The binder covers a patch of an SCP domain-containing protein from Eubacteriales, made up of the exposed edge of a β-sheet and the helices and loops on either side. The starting design is an 87-residue minibinder. All structures and binding effects described here are computed predictions, and none has been measured.

Target sequence: MSSGAGSPTASLPSPSRPAANSSPNGTGTLSYPEQVVRLVNKEREKAGLQPLAISQPAEAAALVRAKETEQSFSHTRPDGRQFSTALLEQGARFRTAGENIAWGQRTPEQVMQGWMNSSGHRANILNASYTAIGVGYYRNAAGTNYWTQLFTG

Starting binder: MEKRVEKEFVLKNGEKLRVEVVRDPDGIVTINISDDPNLTSSNFLAGRLSKEEIKRAIRNRFKAMGIEFDEDEVFKALDLDKLFEPQ

Here is the predicted structure of the unmutated complex.
Amino acid sequence: MSSGAGSPTASLPSPSRPAANSSPNGTGTLSYPEQVVRLVNKEREKAGLQPLAISQPAEAAALVRAKETEQSFSHTRPDGRQFSTALLEQGARFRTAGENIAWGQRTPEQVMQGWMNSSGHRANILNASYTAIGVGYYRNAAGTNYWTQLFTG
Amino acid sequence: MEKRVEKEFVLKNGEKLRVEVVRDPDGIVTINISDDPNLTSSNFLAGRLSKEEIKRAIRNRFKAMGIEFDEDEVFKALDLDKLFEPQ
């Protein structure tokens, strides 16, 4: 909720900022969230699982969560609610959900390596009950990167 | 308001595993399992679960993580009945 303050005013009306979290410039390269999804689906293919589909509600929620984890690095949100309420706020429907979070890694490959080297995070990525994913990437003013995967099934 | 139970376990390889189960006022259950230090956390949300469904979800998660555990010891330590107590 509370974004940082403060700085130069653009004179334009306040448009949405979905591209701010990592869209490439149109050279045919994938955004960081898209690269993470691609890497997730490579790992799932190796394990014999169906690929996850990108869910726009989950992607929106994952960006919210990436920003929140700067304030509190936890699956409990800064206001005390569980991470899954971010999915509900964006209109996602699911019977089950999962979240992986990380901070500091500079690239999709680095963050995926960290998650796959952790059994709990790997278990989310390789969970056969999930069918959809949203990834959030947020770089704060100090240059620190925050990454979130939200899975739903 | 919400009810929660939390316990930290030390795995055979020395890693710490924190298990937290939260049941909110609407009855929605979140199962947080993290192998927590500085870099990561992970969760599994199982939706609105009975106590037995919570146990099954934890079992299945530990199995998917490759963790061997004593079920009686883990579930006694978590004391899941506290999630269902009246306010």

At the outset, the binder's fourth strand pairs with the target's edge near Ala97. The preceding loop runs between target His75 and His121, and binder Arg61 and Met65 reach from a helix to the target around Gly120. Each mutant is compared with the parent, the best design so far, and all mutations are in the binder.

## Mutant 1: E20Y + N32I

E20Y + N32I scores below the parent. Binder Glu20 has no consistent target contact, and Asn32 only grazes target His75 and Gln82. Both strand positions become more hydrophobic, and the mutant cannot be placed reliably on the target. Such sparse contacts do not explain why.

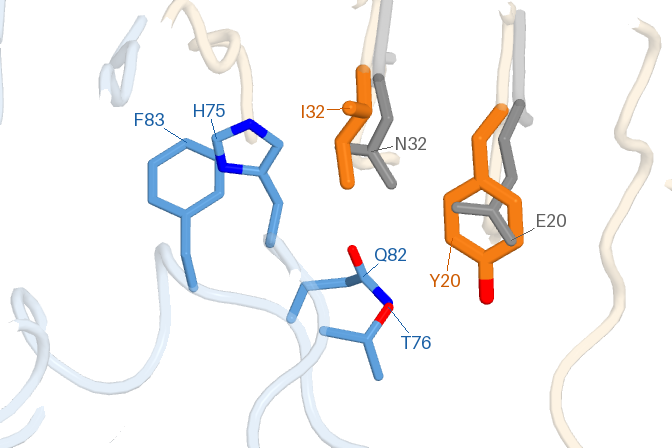
N32I and E20Y are overlaid on the parent's pose near target His75, Gln82 and Phe83, with old side chains gray, new ones orange and target residues blue. Throughout, dashed lines are the polar contacts of just the one model drawn; the discussion ignores those that don't recur across predictions.

## Mutant 2: L39V + S42F + A46Q + M65I

The calculation disfavors L39V + S42F + A46Q + M65I, and its binding mode is uncertain. Binder Ser42 nestles against target His121, where a phenyl ring may not fit, and Met65 covers target Ser119 and Gly120. Leu39 and Ala46 are peripheral, but none of the mutations can be singled out.

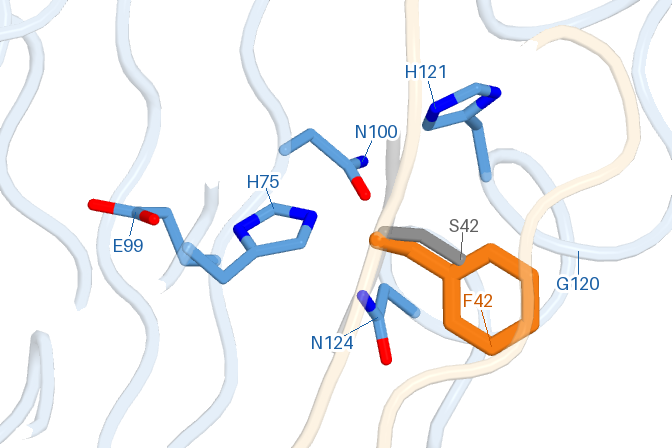
S42F is shown with target His75, Asn100, Gly120 and His121.

## Mutant 3: N38D

N38D scores level with the parent, which is retained. The binder's loop asparagine brushes target Phe73, while the aspartate brushes Trp103. The added charge seems to matter little at this fringe position.

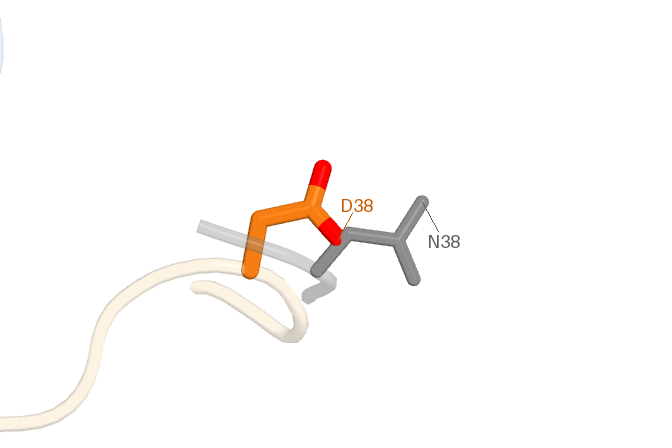
N38D is shown with no target residue close enough to draw.

## Mutant 4: L39I + T40Q + S41V + R61K

L39I + T40Q + S41V + R61K falls below the parent. Binder Thr40, Ser41 and Arg61 make hydrogen bonds to target His121, His75 and Asn124, respectively, while Leu39 makes only light contact. Valine lacks serine's hydroxyl, and the other replacements alter reach or shape. Together they may unsettle this polar network, as no dependable pose emerges.

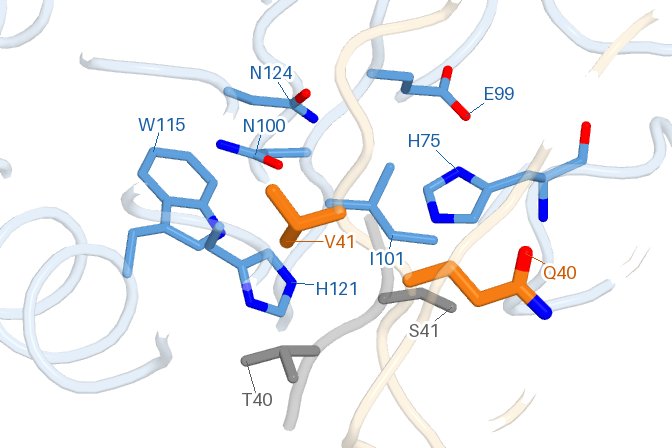
T40Q and S41V are overlaid on the parent's pose near target His75, Ile101 and His121.

## Mutant 5: T40H + F44L + R61L + M65H

T40H + F44L + R61L + M65H is disfavored, with no trustworthy placement on the target. Leucine cannot make binder Arg61's hydrogen bonds to target Gly120 and Asn124. That is one possible cause, but histidines also replace the contacting Thr40 and Met65, and the lightly engaged Phe44 shrinks.

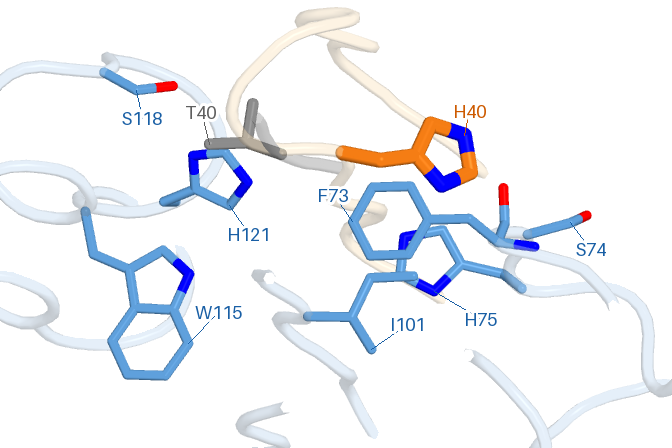
T40H is shown with target Phe73, His75, Ile101 and His121.

## Mutant 6: N32F + S42K

With N32F + S42K, the design scores below the parent and its pose is unresolved. Binder Asn32 contributes little contact, whereas Ser42 lies directly against target His121. Lysine might crowd that spot, although phenylalanine at 32 could equally be responsible.

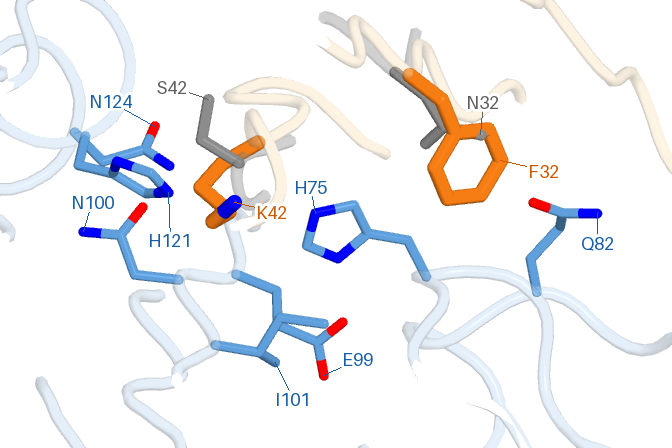
S42K and N32F are shown with target His75, Gln82, Asn100 and His121.

## Mutant 7: V22I + T40P + N43P + L45A

The calculation favors V22I + T40P + N43P + L45A, which becomes the parent. Binder Pro40 trades threonine's hydrogen bond to target His121 for contact with Phe73 and Ile101. Pro43 gives up asparagine's bond to His75 but rests against His75, Phe83 and Glu99, keeping the backbone bonds to Glu99 and Asn124. Ile22 still meets target Gln82, and Ala45 still pairs with Ala97.

Elsewhere, binder Ser42 gains contact with target Gly120 and a hydrogen bond to His121, and Phe44 gains a backbone bond to target Tyr130. Binder Asp35 loses its bond to Ser118. Prolines restrict backbone motion and may hold the loop in a fitting shape, though the credit belongs to the whole set.

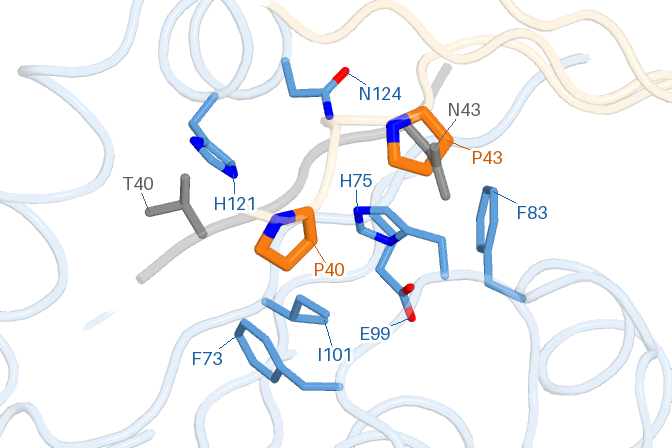
N43P and T40P are shown with target Phe73, His75, Phe83, Glu99 and Ile101.

## Mutant 8: E2H + A45V + E53N + R61M

E2H + A45V + E53N + R61M scores far below the parent and has no reliable pose. Asparagine cannot keep binder Glu53's salt bridge to target Arg95, nor methionine Arg61's hydrogen bond to Asn124. These losses may contribute, alongside added bulk at 45 in the paired strand. Binder Glu2 is marginal to the interface.

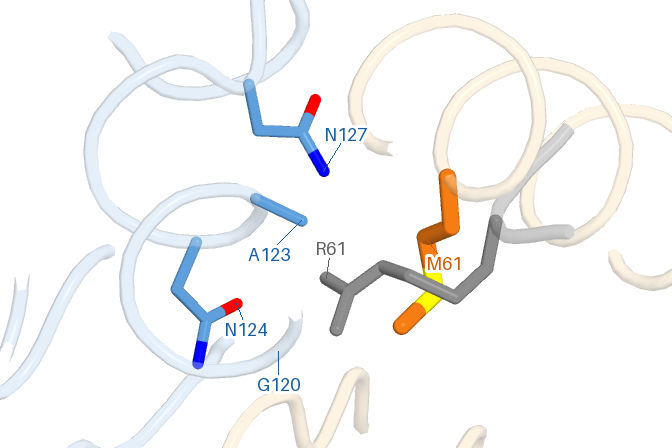
R61M is shown with target Gly120, Ala123, Asn124 and Asn127.

## Mutant 9: F44I

F44I scores above the parent and is carried forward. Binder position 44 loses its backbone bond to target Tyr130, and the isoleucine makes only glancing contacts. Next door, however, Ala45 gains contact with target Phe83 and a backbone bond to Thr96. Isoleucine suits β-strands and may help this one seat against the target's edge, so the benefit seems indirect.

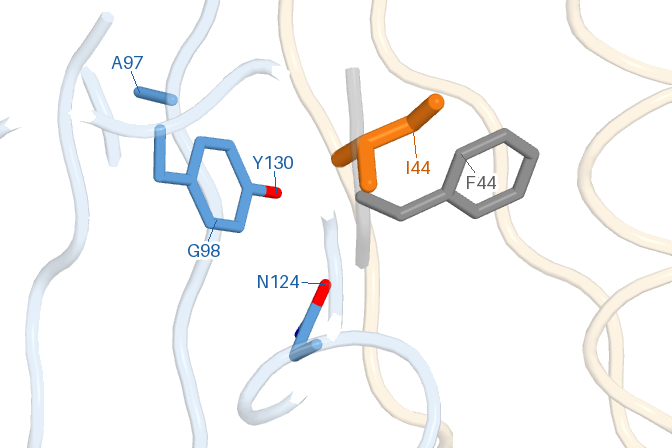
F44I is shown with target Ala97, Gly98, Asn124 and Tyr130.

## Mutant 10: T30D + I44K

T30D + I44K is strongly disfavored by the calculation, leaving the binder's placement in doubt. Binder Thr30 and Ile44 each touch the target lightly, both near its Phe83. Replacing these β-branched residues with charged ones could weaken the strands or put charge beside a nonpolar surface.

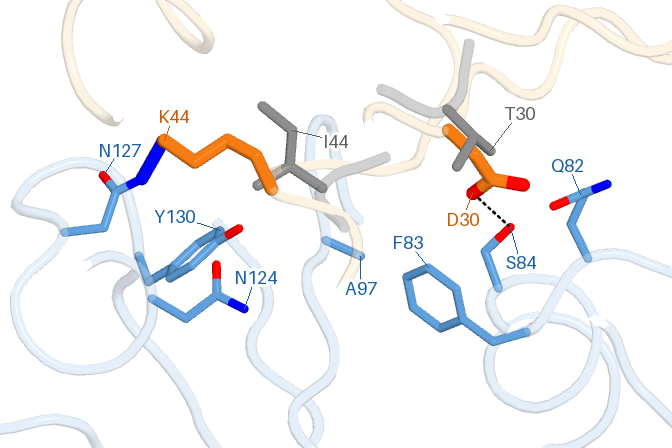
I44K and T30D are shown with target Gln82, Phe83, Ala97 and Tyr130.

## Mutant 11: A45L

A45L drops far below the parent, and no convincing pose remains. Binder Ala45 sets its methyl against target Phe83 while its backbone bonds to Thr96 and Ala97. The starting design accommodates leucine here, so the intervening mutations may have left less room for it. A residue's suitability depends on its surroundings.

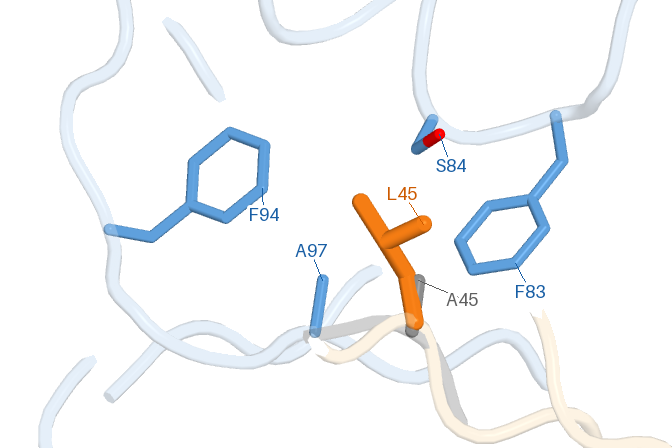
A45L is shown with target Phe83, Ser84, Phe94 and Ala97.

## Mutant 12: A46Y + G47M

A46Y + G47M is strongly favored and takes over as parent. Binder Ala46 only skims the target, whereas Tyr46 lies against target Thr96. Met47 keeps glycine's backbone bond to target Arg95 and adds contact with Phe94 and Arg95. Binder Ile22 also regains contact with Gln82. The larger side chains probably bury more of the sheet edge while preserving strand pairing, but their shares cannot be separated.

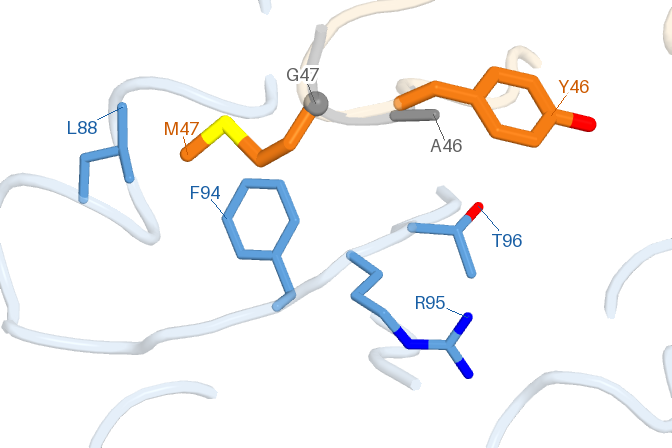
G47M and A46Y are shown with target Leu88, Phe94, Arg95 and Thr96.

## Mutant 13: E2L

The calculation is essentially indifferent to E2L, so the parent stays. Glutamate and leucine alike only graze target Gly80 and Gln82, suggesting that hydrophobicity offers little this far out on the rim.

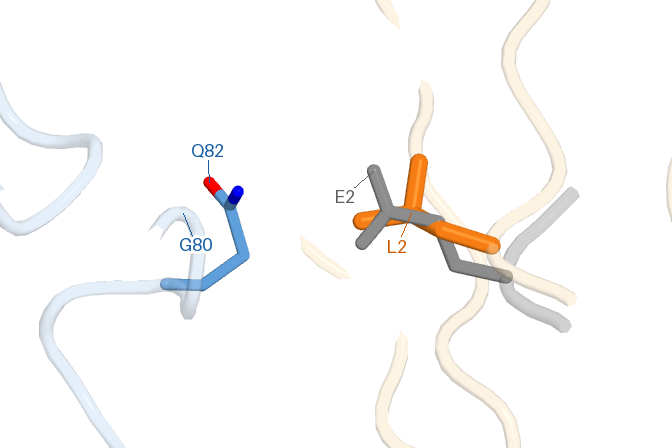
E2L is shown with target Gly80 and Gln82.

## Mutant 14: S42L + R61T

S42L + R61T scores far below the parent. Binder Ser42 hydrogen-bonds to target Asn100, Gly120 and His121, whereas leucine merely leans on Gly120 and Asn124. The short Thr61 loses arginine's bonds to Gly120 and Asn124. Binder Pro40 gains contact with His75, but Pro43 loses its bond to Asn124 and Ile22 leaves Gln82. Added nonpolar contact apparently cannot replace this polar network.

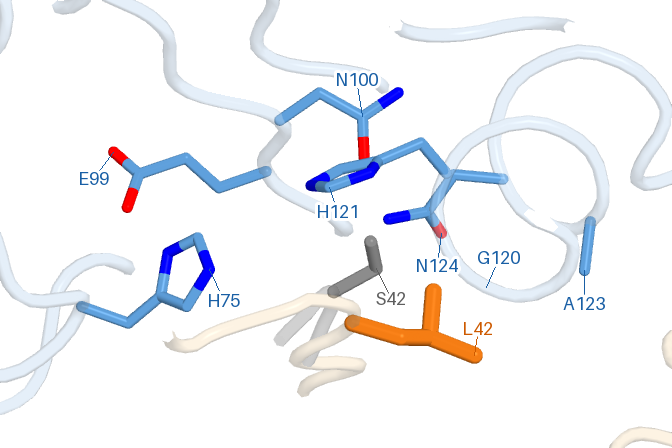
S42L is shown with target Asn100, Gly120, His121 and Asn124.

## Mutant 15: A45G

A45G is disfavored by the calculation. Glycine keeps the backbone bonds to target Thr96 and Ala97 but has no methyl to meet Phe83. Binder Ser42 also loses its bond to target Gly120, and Met47 its side-chain contact with Arg95. An unfilled space and a more flexible strand could both play a part.

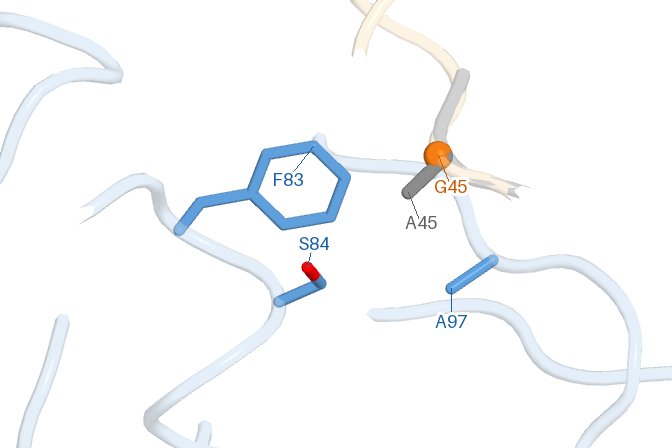
A45G is shown with target Phe83, Ser84 and Ala97.

## Mutant 16: Y46E + R61K

The pair Y46E + R61K lands far below the parent. Binder Glu46 still contacts target Thr96, and Lys61 still bonds to Gly120 and Asn124. Other hydrogen bonds vanish, though: binder Ser42 to target Asn100, Pro43 to Asn124 and Ala45 to Thr96. Binder Ser41 gains a backbone bond to His121. Either mutation may loosen the surrounding fit despite keeping its own partners.

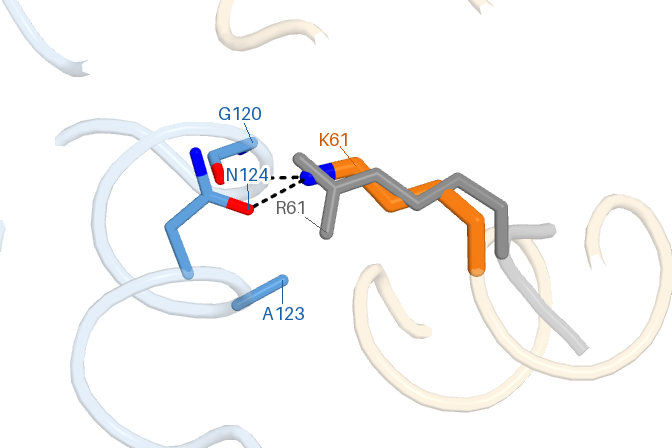
R61K is shown with target Gly120, Ala123 and Asn124.

## Mutant 17: I28V + A45V

I28V + A45V scores below the parent. Binder Val28 loses isoleucine's faint contact with target Leu88. Val45 retains alanine's interactions and also reaches target Ser84, so the contacts give no clear explanation. Valine may be a little too bulky there, but I28V could also carry the cost.

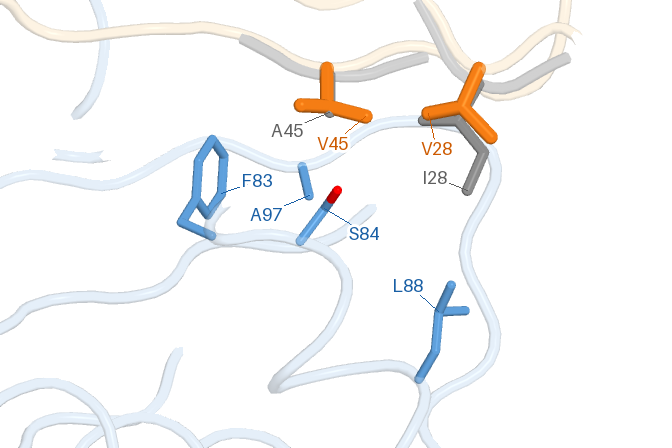
A45V and I28V are shown with target Phe83, Ser84, Leu88 and Ala97.

## Mutant 18: E2S + I22T + P43E + A45V

The calculation heavily disfavors E2S + I22T + P43E + A45V, and the binder shifts on the target. Binder Glu43 loses proline's fit against target His75, Phe83 and Glu99, while Val45 no longer pairs with Ala97. Ser2 and Thr22 make no lasting contact, and Ser42 loses its bonds to Asn100 and Gly120. Repulsion between Glu43 and target Glu99 is one plausible, unisolated cause.

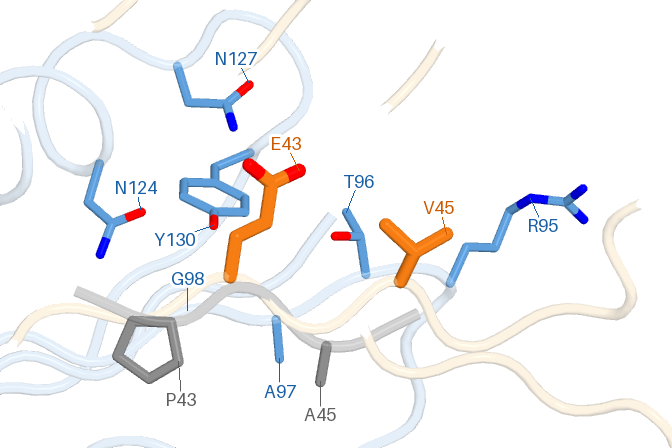
P43E and A45V are shown with target Thr96, Ala97, Gly98, Asn124 and Tyr130.

## The resulting design

The best design is mutant 12, carrying V22I + T40P + N43P + F44I + L45A + A46Y + G47M. Its predicted binding scores far above the starting design's, and its interface is modelled with confidence.

Final binder: MEKRVEKEFVLKNGEKLRVEVIRDPDGIVTINISDDPNLPSSPIAYMRLSKEEIKRAIRNRFKAMGIEFDEDEVFKALDLDKLFEPQ

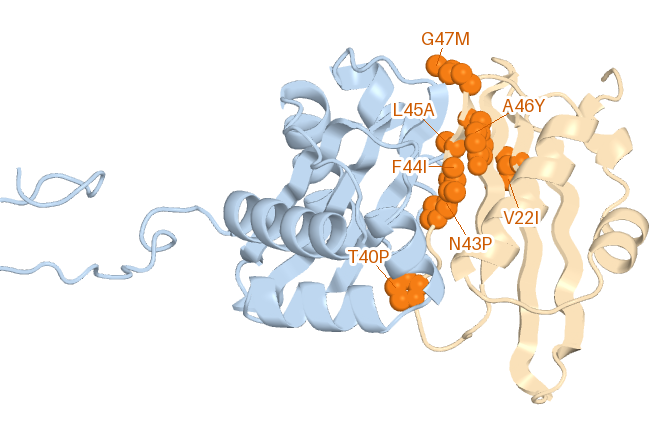
The final complex shows the target in pale blue and the binder in pale orange, with side chains changed from the start as orange spheres.

## What this target wants

The predictions favor a binder strand paired with the target's edge from Arg95 to Glu99. Along it they prefer Ile44 to phenylalanine, a small Ala45 against target Phe83, and the large, uncharged Tyr46 and Met47 over target Phe94, Arg95 and Thr96. In the preceding loop, the favored design sets Pro40 against target Phe73 and His121, and Pro43 against His75, Phe83 and Glu99.

The target's polar patch appears to suit the binder's small Ser42, bonded to Asn100, Gly120 and His121, and long Arg61, bonded to Gly120 and Asn124. Binder Met65 covers target Ser119 and Gly120, with Ile22 against Gln82 across the interface.

In this setting, the calculations argue most directly against glycine or leucine at binder position 45. Bulk at 42, charge at 43, 44 or 46, and replacement of Arg61 are also disfavored, though only ever alongside other mutations. Single changes at the binder's rim, positions 2 and 38, make little predicted difference.